A minibinder for a DUF504 domain-containing protein

We start with a 79-residue minibinder that lays two helices against the strands and loops of its target, a DUF504 domain-containing protein from Flavobacteriia.

Target sequence: MDTTNFVQIEKEEVAGLHFPKEEVLEDTDLIAIRKADVNRAISLGNLEHYKVKIYFADDSGEKVVHTTIWAVTDVAIVLKQHVLIPTHRIIKLEI

Starting design: GPSSVLDPKLLEEVEREMYEALERVRQTVEGFSPKVQDKLTRTVLQSVINEFAREHNTKPSLYYEAADRIAKEFLKELQ

In silico complex, binder last:
């Protein structure tokens, strides 16, 4: 996936986005890689001091946000300022 | 060390932040099953508490009862 055309937004803009229920990835290998990256993020105790690039898609298109992750679960990522991105809408994490 | 005294003004302020945080995530949380809604709601409120307690040098545990009450209210609204 070429990520150079993703629209960069700020974390404050995430709360207004609408996320479809459909899984964004078709490739099961990419889903497995994303799952491994999410699990790695869960095990890291220091993410609040470290900015991560999160590539994702809402209902309007492909976006990227560069911010700290405050909490991670298997179903969503909690970002700084207490906003969520559902895991099934995440295309790629750059830690 | 962090204060263990519950200041009513701080409690009112953190409750306001809890409501604001849940409103920011409502649309996303609504899309999940009730079990996952519960998990996400409580995760968000815990992150509010942790940030607030650090900012005010208070123990996070001072705010757990309020968080549980607000979580239950929010989860009932989602039903």

On the binder's first helix, Val25 and Thr28 rest against target Leu84, while Arg24 and Gln27 hydrogen-bond to the target's backbone. Phe32, in the connecting loop, meets target Pro86. The second helix runs from target Asp74 and Val75 toward target His82 and Trp70. Every effect we discuss rests on a computed assessment of a predicted structure, so neither is measured.

Round 1. L40E is computed to be strongly unfavorable. Leu40, on the second helix, sits against target Val75 and Ala76, and with glutamate there the binder cannot be placed reliably. The likely cost is burying a charge against nonpolar side chains.

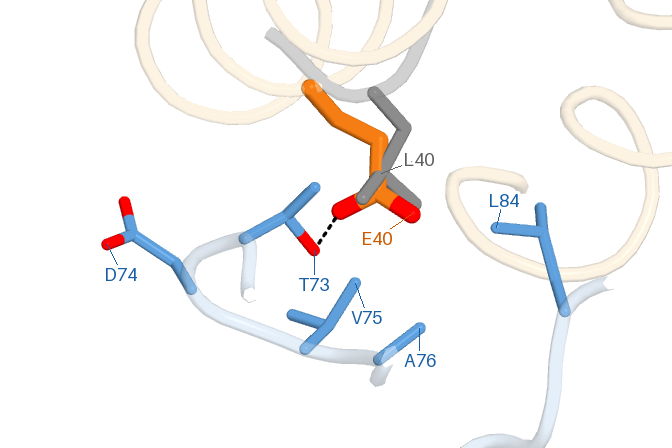
L40E, with the old side chain gray, the new one orange, and target residues including Val75, Ala76 and Leu84 blue. In every panel, a dashed line is a polar contact in that particular model; the discussion ignores those that don't recur across predictions.

Round 2. R24Q/V36A/L40F/E51F is expected to hurt badly. The original residues hold the target's Gln81 backbone, Val75, Ala76 and Trp70. No dependable complex emerges after the changes, so we cannot say which is responsible.

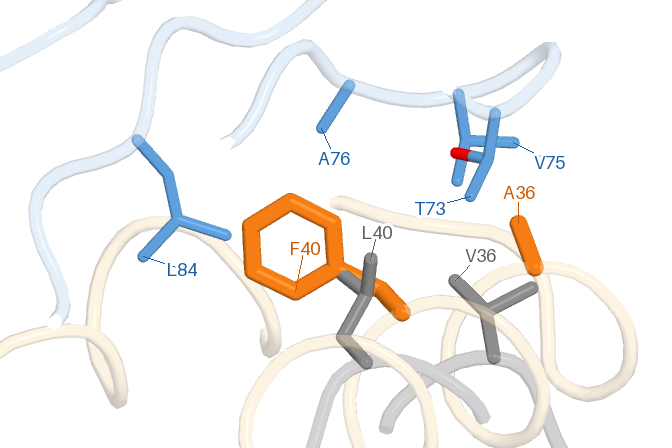
L40F and V36A near target Thr73, Val75, Ala76 and Leu84.

Round 3. For S47A, the computed effect is unfavorable. Ser47, on the second helix, hydrogen-bonds to target His82, whereas alanine has no hydroxyl and only grazes target Trp70 and Val78. Binder Arg24 also switches its hydrogen bond from target Gln81 to His82. Alanine seems to surrender a contact while offering little in return.

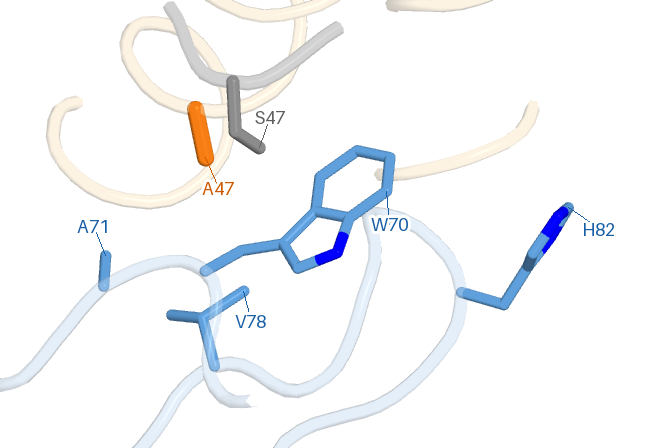
S47A among target Trp70, Val78 and His82.

Round 4. V25N is computed to be strongly favorable, and it becomes the incumbent. Valine offers only nonpolar contact with target Val83 and Leu84. Asparagine still leans on target Leu84 and adds hydrogen bonds to the backbone of target His82 and Leu84. An amide can both donate and accept, which probably lets it pair with this strand much as a neighboring strand would.

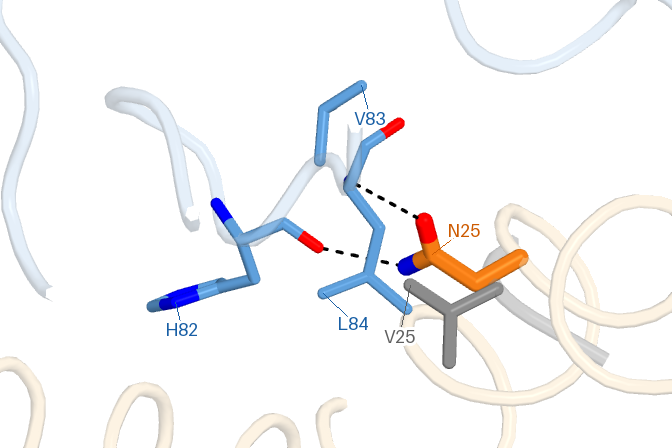
V25N beside target His82, Val83 and Leu84.

Round 5. G31D is expected to make little difference, and we leave it behind. At the end of the first helix, glycine scarcely reaches target Lys21, while aspartate rests against it. Despite the opposite charges, no salt bridge appears.

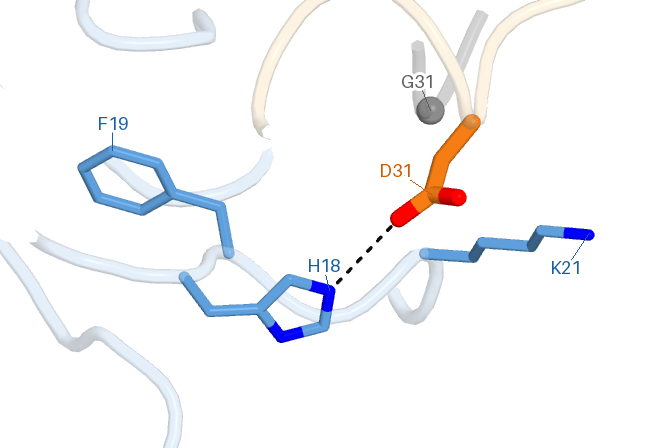
G31D near target His18, Phe19 and Lys21.

Round 6. Q27T/G31D/F32Y/S47H is computed to be very unfavorable. Asp31 gains hydrogen bonds to target His18 and Lys21, and Tyr32 trades target Val75 for His88. But Thr27 drops the bond to the target's Leu17 backbone, and His47 leaves target His82 for Val78. Those losses may outweigh the gains, though we cannot separate them.

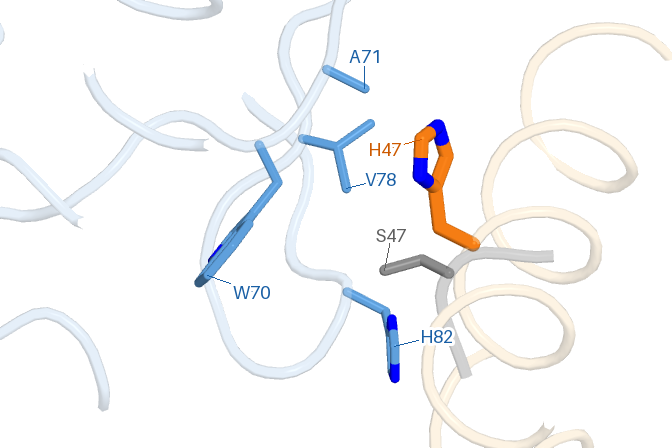
S47H with target Trp70, Val78 and His82.

Round 7. We expect N25T to hurt. Threonine stays against target Leu84, but both backbone hydrogen bonds vanish. Polarity alone is apparently insufficient here, since a short hydroxyl side chain lacks the amide's reach and geometry.

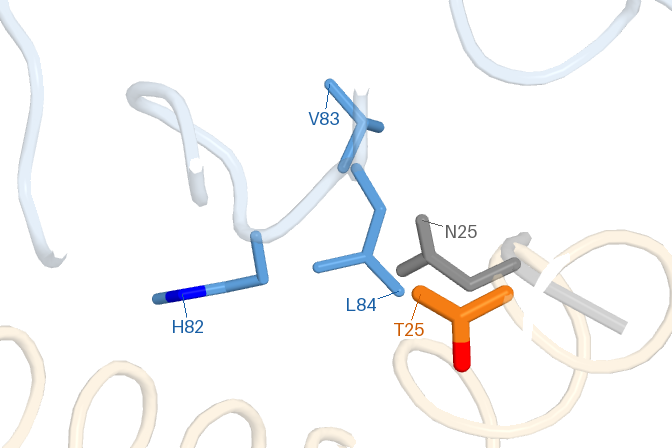
N25T beside target His82, Val83 and Leu84.

Round 8. A21L/F32Q/K39V/T43Y is expected to hurt severely. It removes an aromatic ring from target Val75 and Pro86, deletes the salt bridge to target Asp74, and enlarges side chains facing target His82 and Thr73. The binder's position becomes uncertain, leaving no new contacts to interpret.

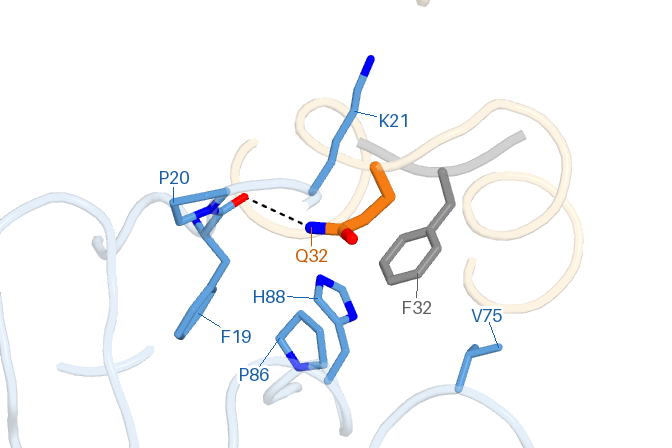
F32Q near target Val75, Pro86 and His88.

Round 9. With N25V/T28V/D38E/K39R, the computed result is strongly unfavorable. Val28 retains target Leu84 and Pro86, Arg39 retains the salt bridge to target Asp74, and position 38 has no steady partner either way. Val25, however, forfeits both backbone bonds. Because that reverses round 4, it is our leading suspect, although binder Arg24, Gln27 and Val44 also lose contacts.

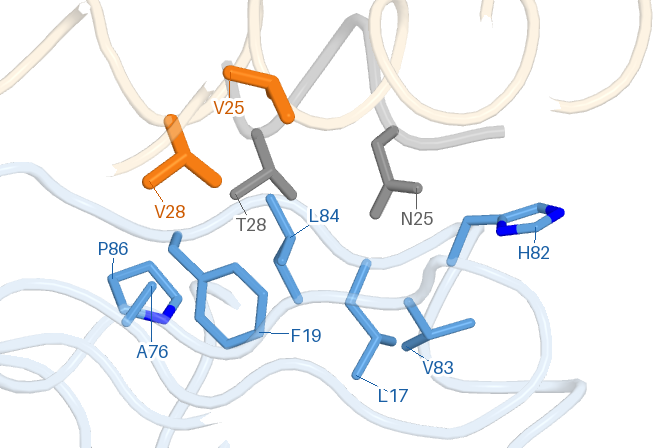
T28V and N25V with target Phe19, His82, Leu84 and Pro86.

Round 10. S47V is computed to be about neutral, so serine stays. Valine gives up the hydrogen bond to target His82 but nestles against that residue and target Trp70 and Val78. Compare alanine in round 3: valine's extra packing plausibly pays for the missing bond.

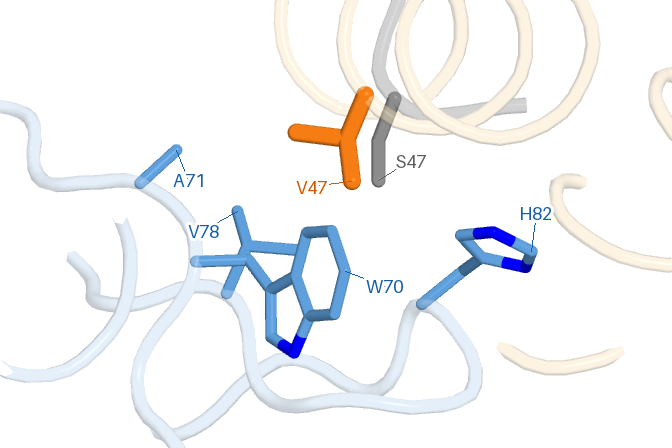
S47V among target Trp70, Val78 and His82.

Round 11. We expect G31S/F32I/L40Y/S47Q to hurt greatly. The incumbent's Leu40 fits against target Val75 and Leu84, and its Phe32 against target Val75 and Pro86. The variant finds no convincing placement. Tyrosine may crowd the leucine's site, but the other changes could contribute too.

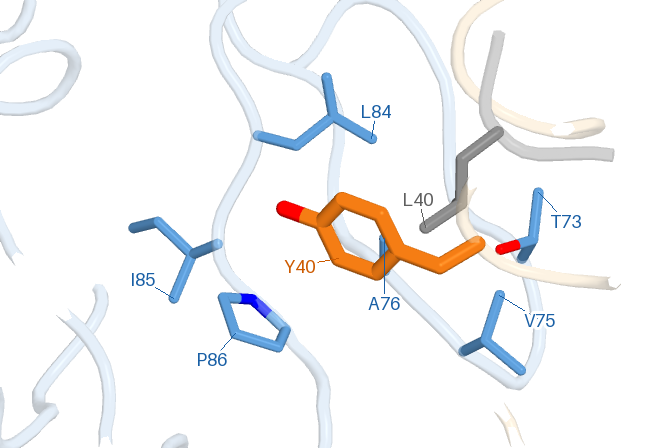
L40Y near target Thr73, Val75 and Leu84.

Round 12. R24W is expected neither to help nor to hurt, and arginine remains. Tryptophan preserves contact with target Ala15 but loses the bond to the target's Gln81 backbone, which suggests that bond is dispensable.

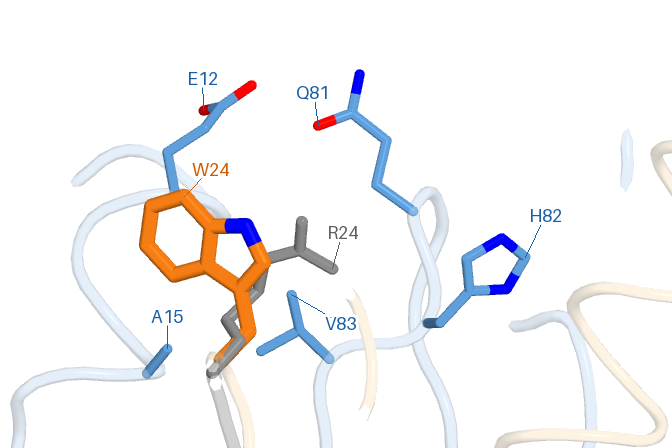
R24W beside target Ala15 and Gln81.

Round 13. R24M/T28S/V48R/E51L is computed to be highly unfavorable. It trims the side chain facing target Leu84 and Pro86, puts a long cation beside target His82, and removes groups that hydrogen-bond to target Gln81 and His82. With no trustworthy arrangement of the two chains, the cause stays open.

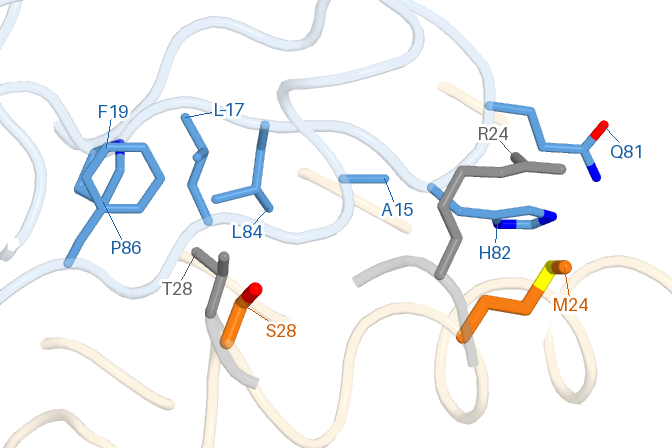
T28S and R24M with target Ala15, Gln81, Leu84 and Pro86.

Round 14. N25M is expected to hurt a great deal. Methionine touches target Leu84, as asparagine does, but cannot reproduce the paired backbone bonds. Valine, threonine and methionine all point to the same inference: packing at this position does not replace the amide.

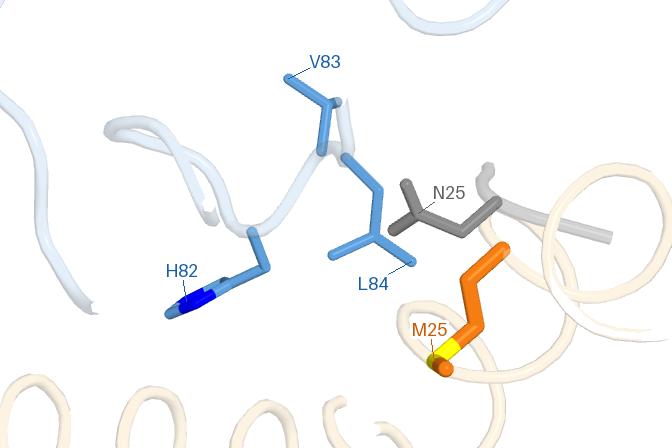
N25M beside target His82, Val83 and Leu84.

Round 15. For V48Q, the computed effect is roughly neutral, and we keep valine. Both side chains lie against target His82, so this spot on the second helix appears to tolerate an uncharged polar residue.

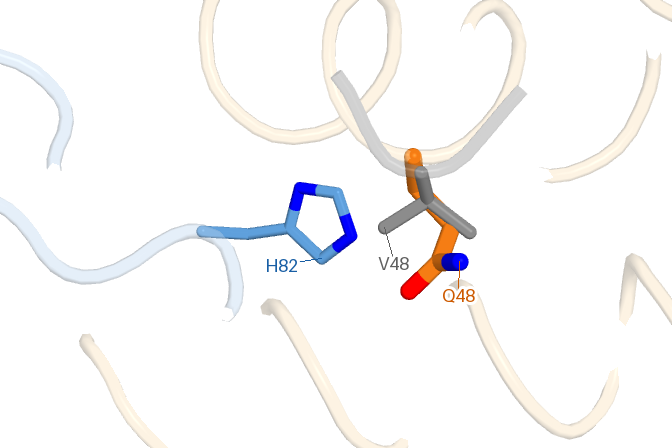
V48Q next to target His82.

Round 16. T28V/V36A/K39E/E51D is expected to help, and all four changes join Asn25 in the incumbent. Val28 swaps a hydroxyl for a methyl and adds target Phe19 to its contacts with target Leu84 and Pro86. The rest look like losses: Ala36 only brushes target Val75, Glu39 puts a like charge near target Asp74, and Asp51 stays against target Trp70 and His82 without the hydrogen bond to the latter. Better nonpolar packing by Val28 is a plausible explanation, but no variant isolates it.

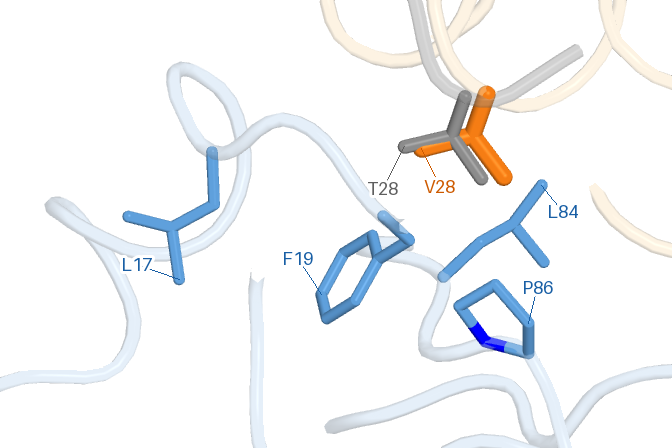
T28V among target Leu17, Phe19, Leu84 and Pro86.

Round 17. R24E/Q27F/F32L/E39S is computed to be sharply unfavorable. It reverses the charge beside target Ala15 and Gln81, adds bulk near target His18, and shrinks the residue on target Val75. Although the like charge near target Asp74 is gone, the binder has no well-defined position, and contacts cannot tell us why.

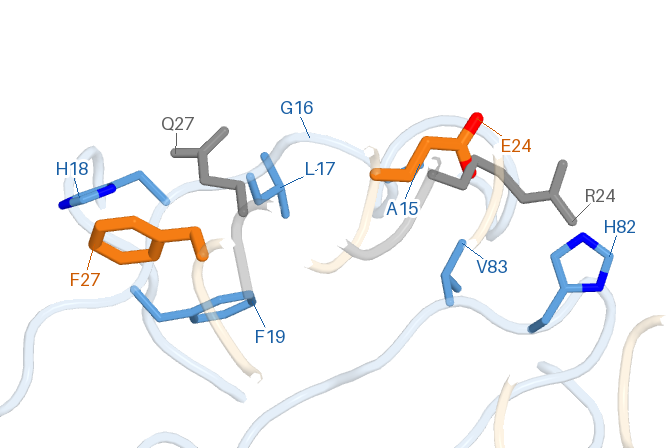
R24E and Q27F near target Ala15, Leu17 and His18.

Round 18. We expect A21G/Q27G/E39R/D51Y to hurt. Arg39 restores the salt bridge to target Asp74, but Tyr51 loses target Trp70 while keeping His82. The glycines shed light contacts with target His82, Leu17 and His18, and their flexibility may loosen the first helix.

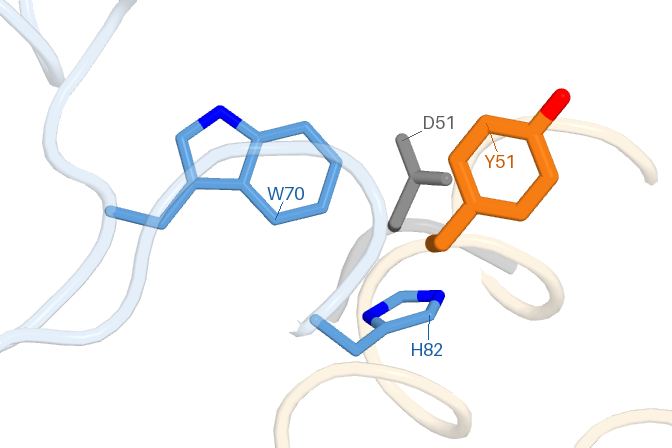
D51Y beside target Trp70 and His82.

Round 19. R24V/G31E/T43M/S47N is computed to be unfavorable. Glu31 gains a salt bridge to target Lys21, Met43 extends from target Thr73 to Ala71 and Val78, and Asn47 adds a bond to the target's His82 backbone. Val24 loses the bond to target Gln81, a loss tolerated in round 12, and binder Asp51 slips off target Trp70. The contacts do not readily explain this outcome.

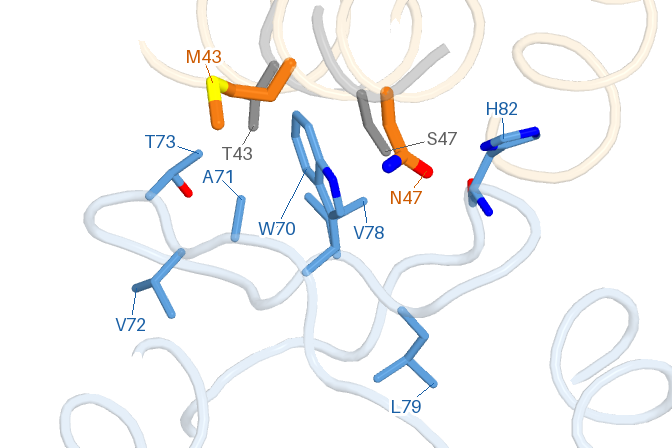
S47N and T43M with target Trp70, Ala71, Thr73, Val78 and His82.

The best design overall is the incumbent from round 16. It carries V25N/T28V/V36A/K39E/E51D, has a confidently predicted interface, and is computed to be far more favorable than the start.

Final design: GPSSVLDPKLLEEVEREMYEALERNRQVVEGFSPKAQDELTRTVLQSVINDFAREHNTKPSLYYEAADRIAKEFLKELQ

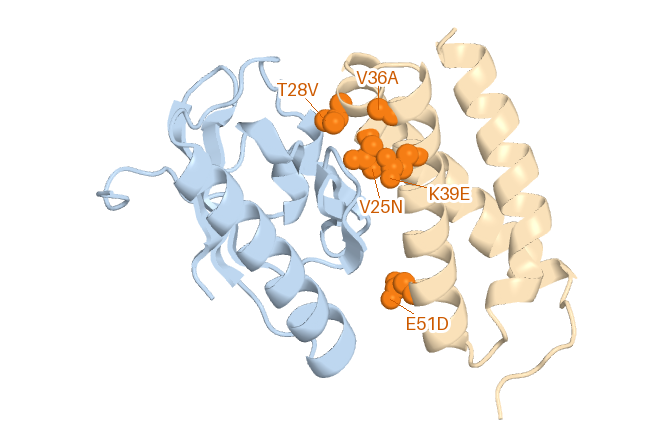
The whole final complex, with the target pale blue, the binder pale orange, and side chains that differ from the start as orange spheres.

So what does this target want? Above all, the predictions favor asparagine at binder position 25, bonded to the backbone of target His82 and Leu84. Around it, the favored design places nonpolar side chains: Val28, Leu40 and Val44 on target Leu84, and Phe32 on target Val75. Beside target His82, serine or valine suits binder position 47, valine or glutamine suits 48, and Asp51 also reaches target Trp70. Binder position 24 accepts arginine or tryptophan, and a salt bridge to target Asp74 appears optional.

The predictions disfavor losing the amide at binder position 25, glutamate at 40 and alanine at 47. Aromatic residues at 40 and replacements for Phe32 also deserve caution, though we see those only alongside other changes.